Scientist: A surface that mixes acidic side chains with exposed hydrophobic ones poses a problem: how does a binder cover the greasy parts without leaving charges stranded away from water? Here the binder is a nanobody, and the target is a DUF4406 domain-containing protein from Flavobacterium.

The target sequence is: MNKTIYIAGKVTGLPAEPTALKFKEAQDELEAKGFDVINPIELINNPKEDWDVAMNKCLEALEYCDAIFMLPCYTDSKGAMIEHRTATKLGIQIYYELETII

The starting nanobody is: EVQLVESGGGLVQAGGSLRLFCAASGFTFSKSAMAWLRQAPGKRREWVAYILPRGTTNYADSVRDRFTISRDNAKNTVSLQMNSLKPEDTAIYFCAAKDLDSGDRRLPESSLDHWGQGTQVTVSS

Co-folded model of the target and the binder:
């Protein structure tokens, strides 16, 4: 049974390519552990999409994930903090370090 | 009785387009995720695209930007628009559904509850 893990972290205001790599590296590690992954950069697949529209799509996907993994700088991100609060409200498991995810 | 009936398959030249349709009945369509999967000869079945109840879509990397999944909750239909088709897209395409109103709320990548019979898509070079 594959669990699905959502990756949350800061995107807005950061350079696009290094940020996408950070999410991809986390995704690759989780997939190597046998998890399915929702990577919000790939889910949206449109850097010009309106922030509110993108956020609503991400929250719909998160609703059906088994867990959320918070990248280290998530407290500096309005979107990641909304996802963190949503995960708490829905009882979705929250992880802060990749090595704790089993 | 749950039914998923695919249509729109056929033979098309490479570079062409085709639109698949799936008519659904016997479950609460508006609360279900809908998906398309495909199986090429001699290959494992692979996930192609899914669409969540509120319209969020996701695609396998091999079809991203070429295929578009959409749903019509009023008609209980889901469709797959396939553009820029390649011979490697040749497969039987299956419509599938995940009842998110049940106790199992996992995304369609890992679990599906209902399956259609499939429709053949053949892309000639």
């Amino acid at each position: 049974m594959n669990k699905t893990i959502y990756i949350a972290g800061k995107v807005t205001g950061l350079p696009a390519e290094p940020t996408a790599l950070k999410f991809k590296e986390a995704q690759d590690e989780l997939e190597a552990k046998g998890f399915d992954v929702i990577n919000p950069i790939e889910l949206i697949n449109n850097p010009k999409e309106d922030w509110d529209v993108a956020m609503n799509k991400c929250l719909e996907a998160l609703e059906y994930c088994d867990a959320i993994f918070m990248l280290p700088c998530y407290t500096d991100s309005k979107g990641a903090m909304i996802e963190h609060r949503t995960a708490t409200k829905l009882g979705i498991q929250i992880y802060y370090e990749l090595e704790t995810i089993i | 009785e749950v039914q998923l009936v695919e249509s729109g398959g056929g033979l098309v030249q490479a570079g062409g387009s085709l639109r698949l349709f799936c008519a659904a009945s016997g479950f609460t369509f508006s609360k279900s995720a809908m998906a398309w999967l495909r199986q090429a000869p001699g290959k494992r079945r692979e996930w192609v695209a899914y669409i969540l109840p509120r319209g969020t879509t996701n695609y396998a990397d091999s079809v991203r930007d070429r295929f578009t999944i959409s749903r019509d909750n009023a008609k209980n239909t889901v469709s797959l628009q396939m553009n820029s088709l390649k011979p490697e897209d040749t497969a039987i395409y299956f419509c599938a559904a995940k009842d998110l109103d049940s106790g199992d709320r996992r995304l369609p990548e890992s679990s599906l509850d209902h399956w259609g019979q499939g429709t053949q898509v053949t892309v000639s070079s």

Colleague: Every structure and binding effect we discuss is computed, not measured. Numbering runs sequentially along each chain and follows no antibody scheme.

Scientist: The first step is N58W+R105I, in CDR2 and CDR3. How does it compare with the start?

Colleague: It ranks far worse. Originally N58 rests against target L43, while R105 forms a salt bridge with target E63 and leans on Y64. The variant has no reliable predicted placement. Added bulk or lost charge could be responsible, and this pair cannot separate them.

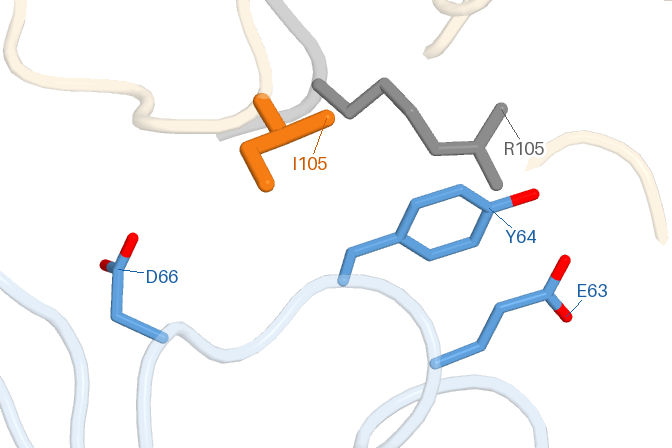
R105I is overlaid on the earlier pose near target E63, Y64 and D66, with the old side chain gray, the new one orange and target residues blue. Here and below, any dashes link polar atoms that lie close in one sampled model; the text goes by what most predictions agree on, which may be fewer bonds.

Scientist: What about Y50F+N58I, both in CDR2?

Colleague: That is predicted to bind more tightly and becomes the incumbent, the design we build on. F50 meets target M1, and position 58 trades target L43 for I38. The pose shifts, bringing binder L52, P53 and L107 against target A61, Y64 and M1, respectively. Binder R64 loses its contacts and R105 its salt bridge, so better hydrophobic contact may outweigh those losses, though neither mutation is tested alone.

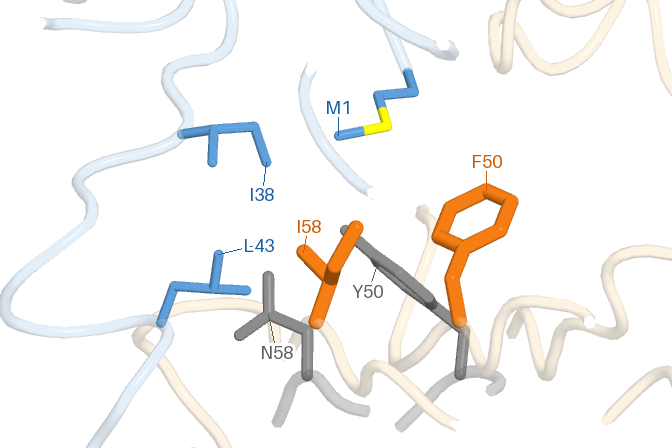
Y50F+N58I is shown with target M1, I38 and L43.

Scientist: Staying in CDR2, what does L52K do?

Colleague: It is predicted to weaken binding greatly. L52 nestles among E60, A61 and Y64 on a target helix, and with lysine no convincing pose emerges. Despite the nearby acid, this spot seems to need leucine's nonpolar shape.

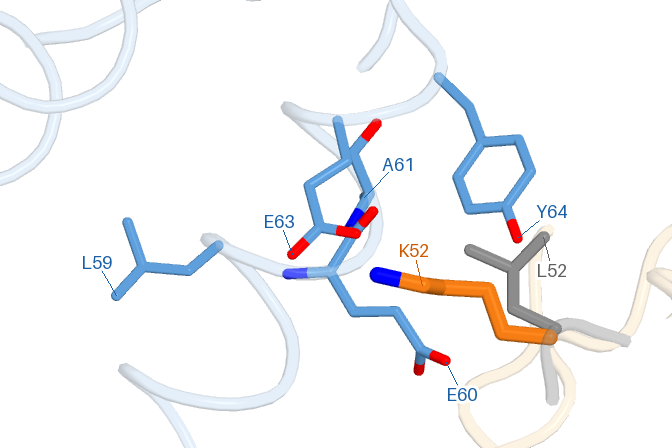
L52K is overlaid on the earlier pose beside target E60, A61 and Y64.

Scientist: And R105S in CDR3?

Colleague: It ranks far worse, with no dependable pose. In the incumbent, R105 only grazes target E63, Y64 and L90, so its contacts do not explain such a drop. Its charge may matter at longer range on this acidic surface.

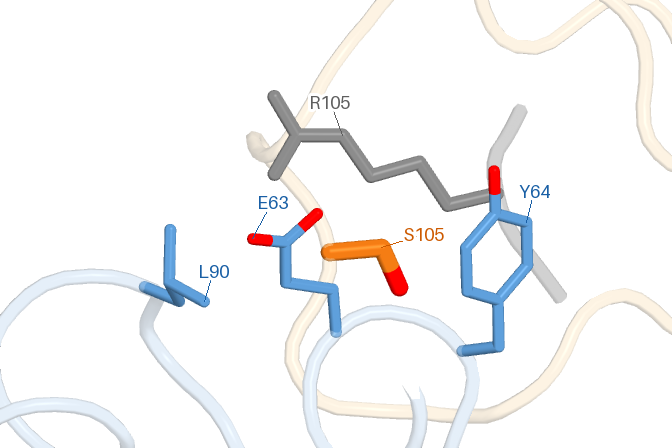
R105S is overlaid on the earlier pose near target E63, Y64 and L90.

Scientist: How does L107E, in the same loop, fare?

Colleague: The variant is predicted to bind much more weakly. L107 lies against target M1 and Y64, whereas the glutamate version cannot be placed with confidence. Putting a carboxylate between those side chains probably costs both hydration and hydrophobic contact.

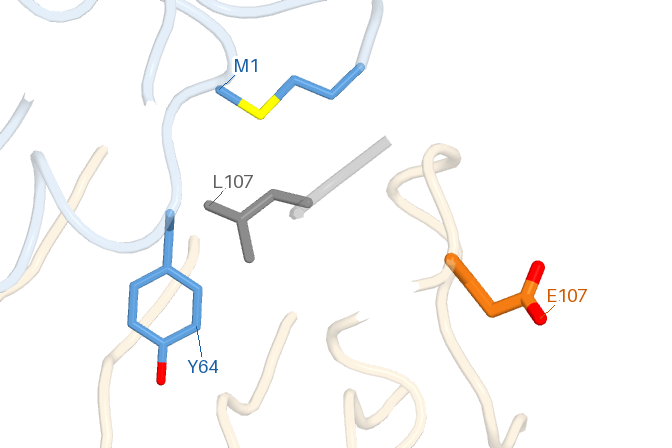
L107E is overlaid on the earlier pose with target M1 and Y64.

Scientist: What happens next door, with P108G?

Colleague: It ranks better and is carried forward. Proline merely brushes target M1 and N2, but glycine makes a backbone-to-backbone hydrogen bond with M1. Binder L107 gains one too, and R105 recovers its salt bridge to target E63. Proline has a constrained backbone and no amide hydrogen, so removing it plausibly lets the loop pair with the target's N-terminus.

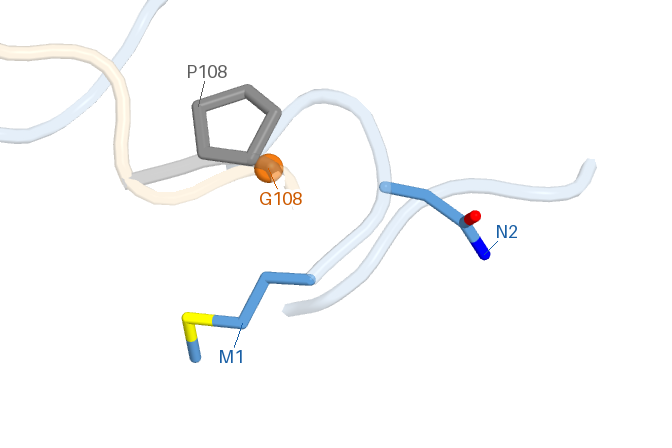
P108G is shown beside target M1 and N2.

Scientist: Suppose CDR3 takes R106N+G108P+S111N.

Colleague: Predicted binding is much weaker. Position 106 leaves target D66 and only skims G91, while 111 makes no lasting contact either way. Both backbone bonds to target M1 vanish, as does the R105 salt bridge. The previous step makes proline a likely contributor, though the others may add to the cost.

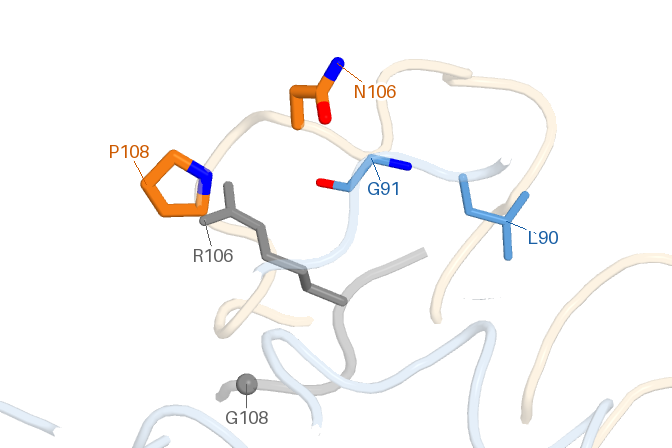
R106N+G108P is shown near target L90 and G91, with the old binder overlaid on the new pose.

Scientist: What does R105F give?

Colleague: It ranks worse. Phenylalanine keeps the contact with target Y64 but cannot form the salt bridge with E63. Arginine apparently offers two useful things here, a long stem for packing and a charged tip.

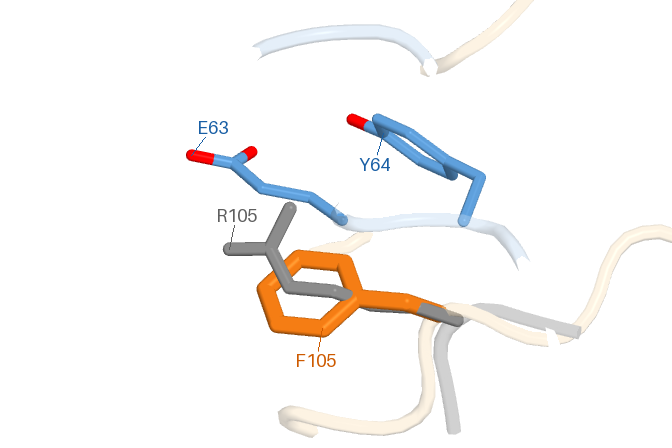
R105F is shown with target E63 and Y64.

Scientist: Back in CDR2, how about L52V?

Colleague: That is predicted to weaken binding sharply, leaving no trustworthy pose. Valine is shorter and branches closer to the backbone, so it may fail to fill leucine's place among target E60, A61 and Y64. Hydrophobicity alone does not seem sufficient.

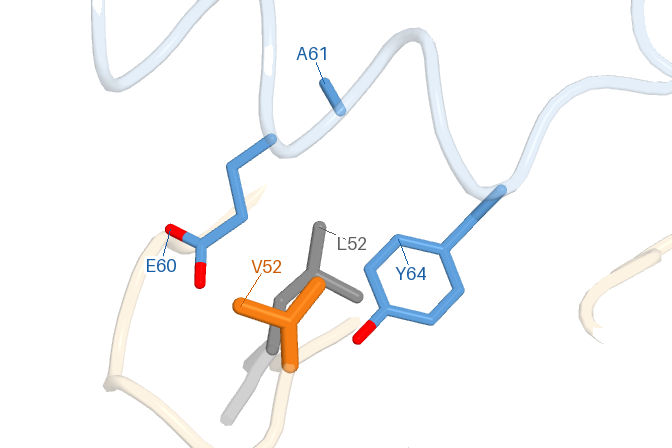
L52V is shown with target E60, A61 and Y64.

Scientist: And R54Y, two residues along?

Colleague: It is predicted to bind more weakly. Tyrosine retains the backbone hydrogen bond and packing with target E60, adds a hydrogen bond to N56 and touches K57. However, the salt bridge to target E63 goes, and binder T56 loses its packing against E60. The new contacts seem not to repay those losses.

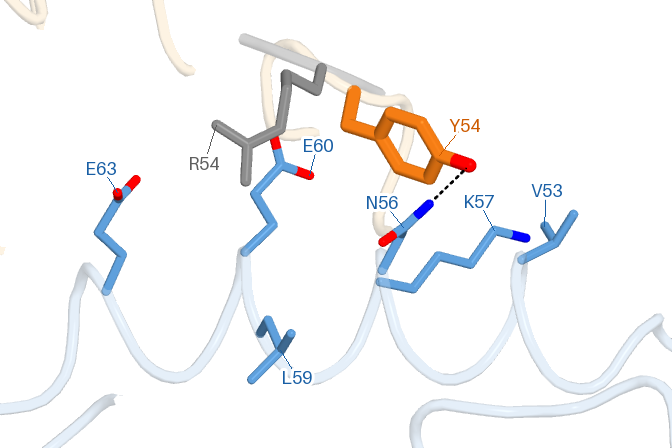
R54Y is shown among target N56, K57, E60 and E63.

Scientist: The next step spans CDR2 and CDR3: F50Y+R106Q+G108H.

Colleague: The combination is predicted to strengthen binding and becomes the incumbent. Y50 stays against target M1 and adds a hydrogen bond to its backbone. Q106 hydrogen-bonds to target D66, where arginine only made a packing contact. H108 preserves the backbone bond to M1 while reaching target N2, and binder R105 settles against target E63. All three mutations look useful, but their shares are unknown.

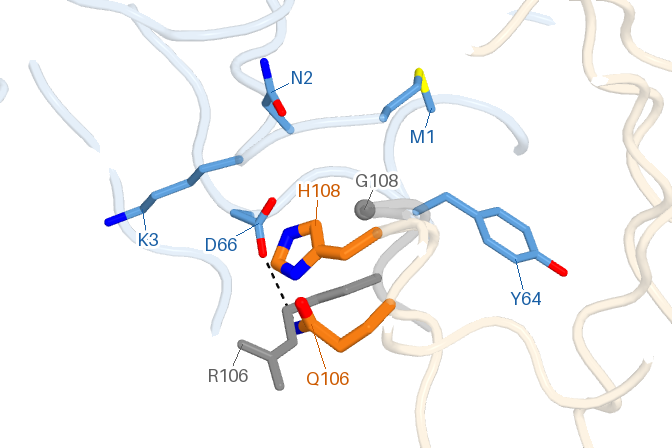
R106Q+G108H is shown with target M1, N2, K3, Y64 and D66.

Scientist: Where does Y50Q+L52Y+L107F land?

Colleague: It ranks far worse, and its placement is uncertain. The three original residues together cover target M1, E60, A61 and Y64. Removing one ring and swapping two leucines for larger aromatics may spoil that fit, but no single mutation can be blamed.

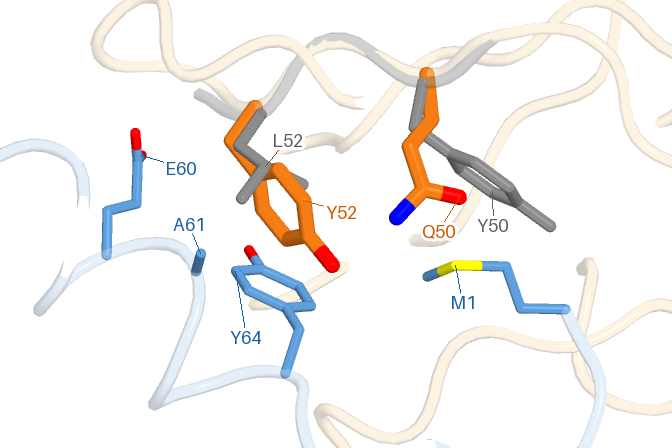
Y50Q+L52Y is overlaid on the earlier pose near target M1, E60, A61 and Y64.

Scientist: What of R54K+L100I+H108V, again across both loops?

Colleague: Much weaker binding is predicted. K54 keeps the backbone bond to target E60 but lacks arginine's salt bridges to E60 and E63. V108 loses the backbone bond to target M1, and although I100 now meets target Y64, the pose shifts and binder P53, T56 and R105 each lose packing. In this combination, keeping a positive charge does not keep the ion pairs.

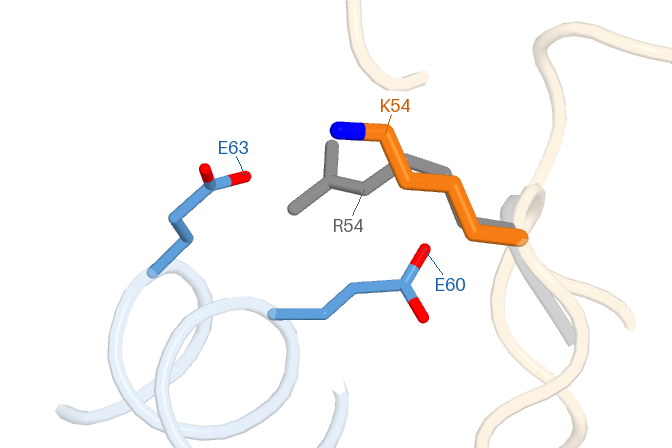
R54K is shown with target E60 and E63.

Scientist: And L100Y alone, in CDR3?

Colleague: It ranks about the same, so the incumbent stays. Neither side chain holds a steady contact with the target, which probably explains the indifference.

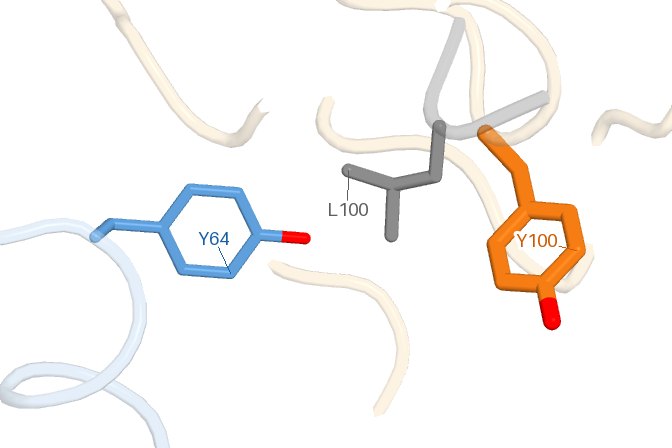
L100Y is shown with target Y64.

Scientist: How does R54Y+L100R+R105H compare?

Colleague: It is predicted to bind far more weakly. Y54 gives up the salt bridges to target E60 and E63, and H105 scarcely reaches E63 and Y64, where arginine lay closely. R100 finds no stable partner, suggesting that charge added there cannot replace well-placed arginines.

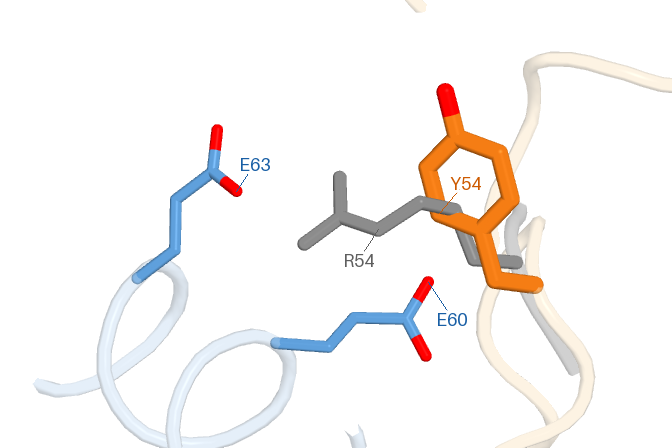
R54Y is shown beside target E60 and E63.

Scientist: What follows from L52Y+R54H+Q106K?

Colleague: That step ranks far worse. Y52 touches the same target residues as leucine, and K106 turns the hydrogen bond with target D66 into a salt bridge. But H54, though hydrogen-bonded to target E60, lacks arginine's salt bridges, and binder T56, R64 and D65 lose contacts with target E60, E42 and N45, respectively. Losing R54 is a plausible cause, although it is not isolated here.

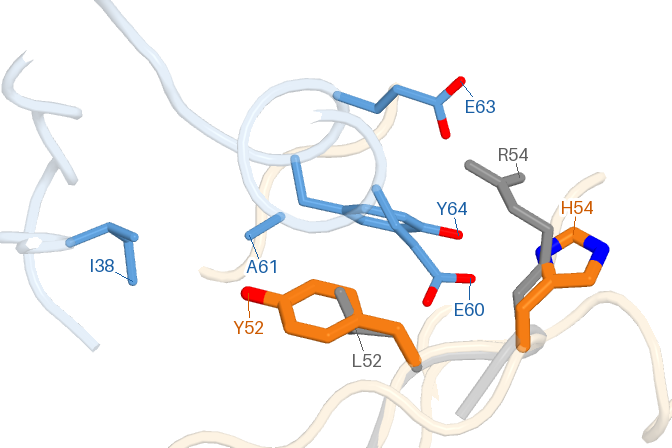
L52Y+R54H is shown with target I38, E60, A61, E63 and Y64.

Scientist: What does T57E do in CDR2?

Colleague: Predicted binding is essentially unchanged, and the mutation is not kept. Either residue just brushes target L43, and binder T56 loses its packing against target E60 without evident cost. The new charge probably stays exposed to water.

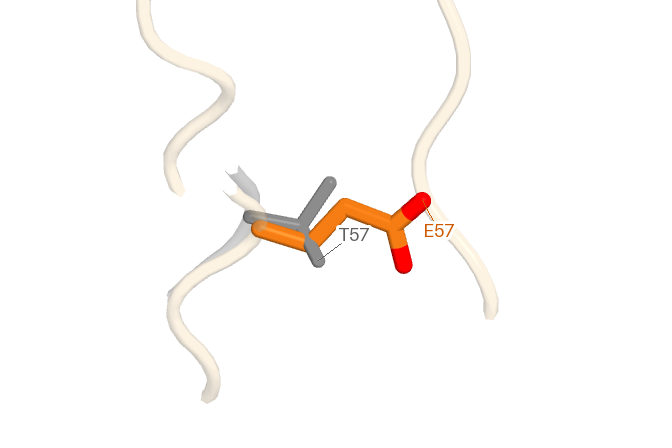
T57E is shown with no target residue close enough to draw.

Scientist: And L100G+D101P+L112F in CDR3?

Colleague: It is predicted to weaken binding substantially. None of the old residues has a persistent target contact. The variant adopts a different pose, with the G100 backbone hydrogen-bonded to target Y64, P101 against target E60, A61 and Y64, and F112 still unengaged. Glycine and proline may reshape the loop, since P101 now sits on the patch that L52 covers in the incumbent.

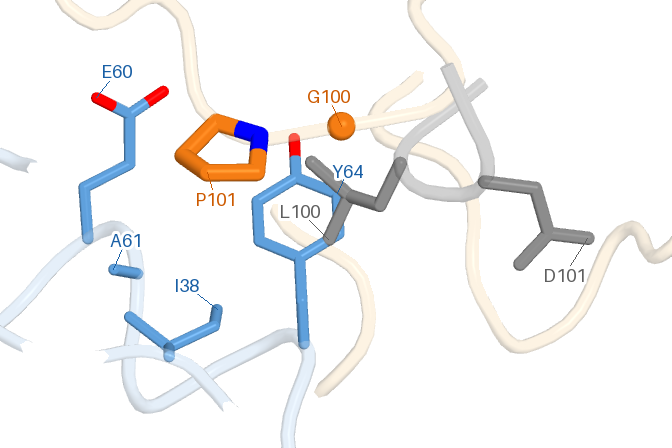
L100G+D101P is shown near target I38, E60, A61 and Y64, with the old binder overlaid on the new pose.

Scientist: Which design ranks highest overall?

Colleague: The incumbent from the F50Y+R106Q+G108H step, which ranks far better than the start and has a confidently predicted interface. Position 50 is tyrosine again, so the net change is N58I+R106Q+P108H.

Its sequence is: EVQLVESGGGLVQAGGSLRLFCAASGFTFSKSAMAWLRQAPGKRREWVAYILPRGTTIYADSVRDRFTISRDNAKNTVSLQMNSLKPEDTAIYFCAAKDLDSGDRQLHESSLDHWGQGTQVTVSS

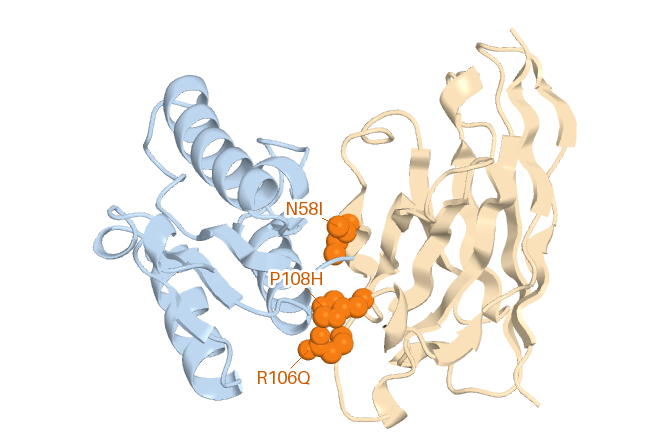
The whole final complex is shown with the target pale blue, the binder pale orange and side chains that differ from the start as orange spheres.

Scientist: So what does this target want from a binder?

Colleague: The predictions favor a closely fitted hydrophobic center with polar partners around it. Leucines at binder positions 52 and 107 cover target A61, Y64 and M1, supported by Y50, P53 and, against target I38, I58. Arginines at 54 and 105 suit the acidic helix bearing target E60 and E63, where binder T56 also hydrogen-bonds. Position 108 does best with a residue that allows backbone pairing with target M1, as glycine and histidine do, and the top design offers target D66 a hydrogen bond from glutamine at 106.

They disfavor charged replacements for either leucine, a shorter side chain at 52, proline at 108 and replacing either arginine, and they suggest caution with mutations that could reshape CDR3. Binder positions 57 and 100 each tolerate the single mutation tried, but neither offers a predicted gain.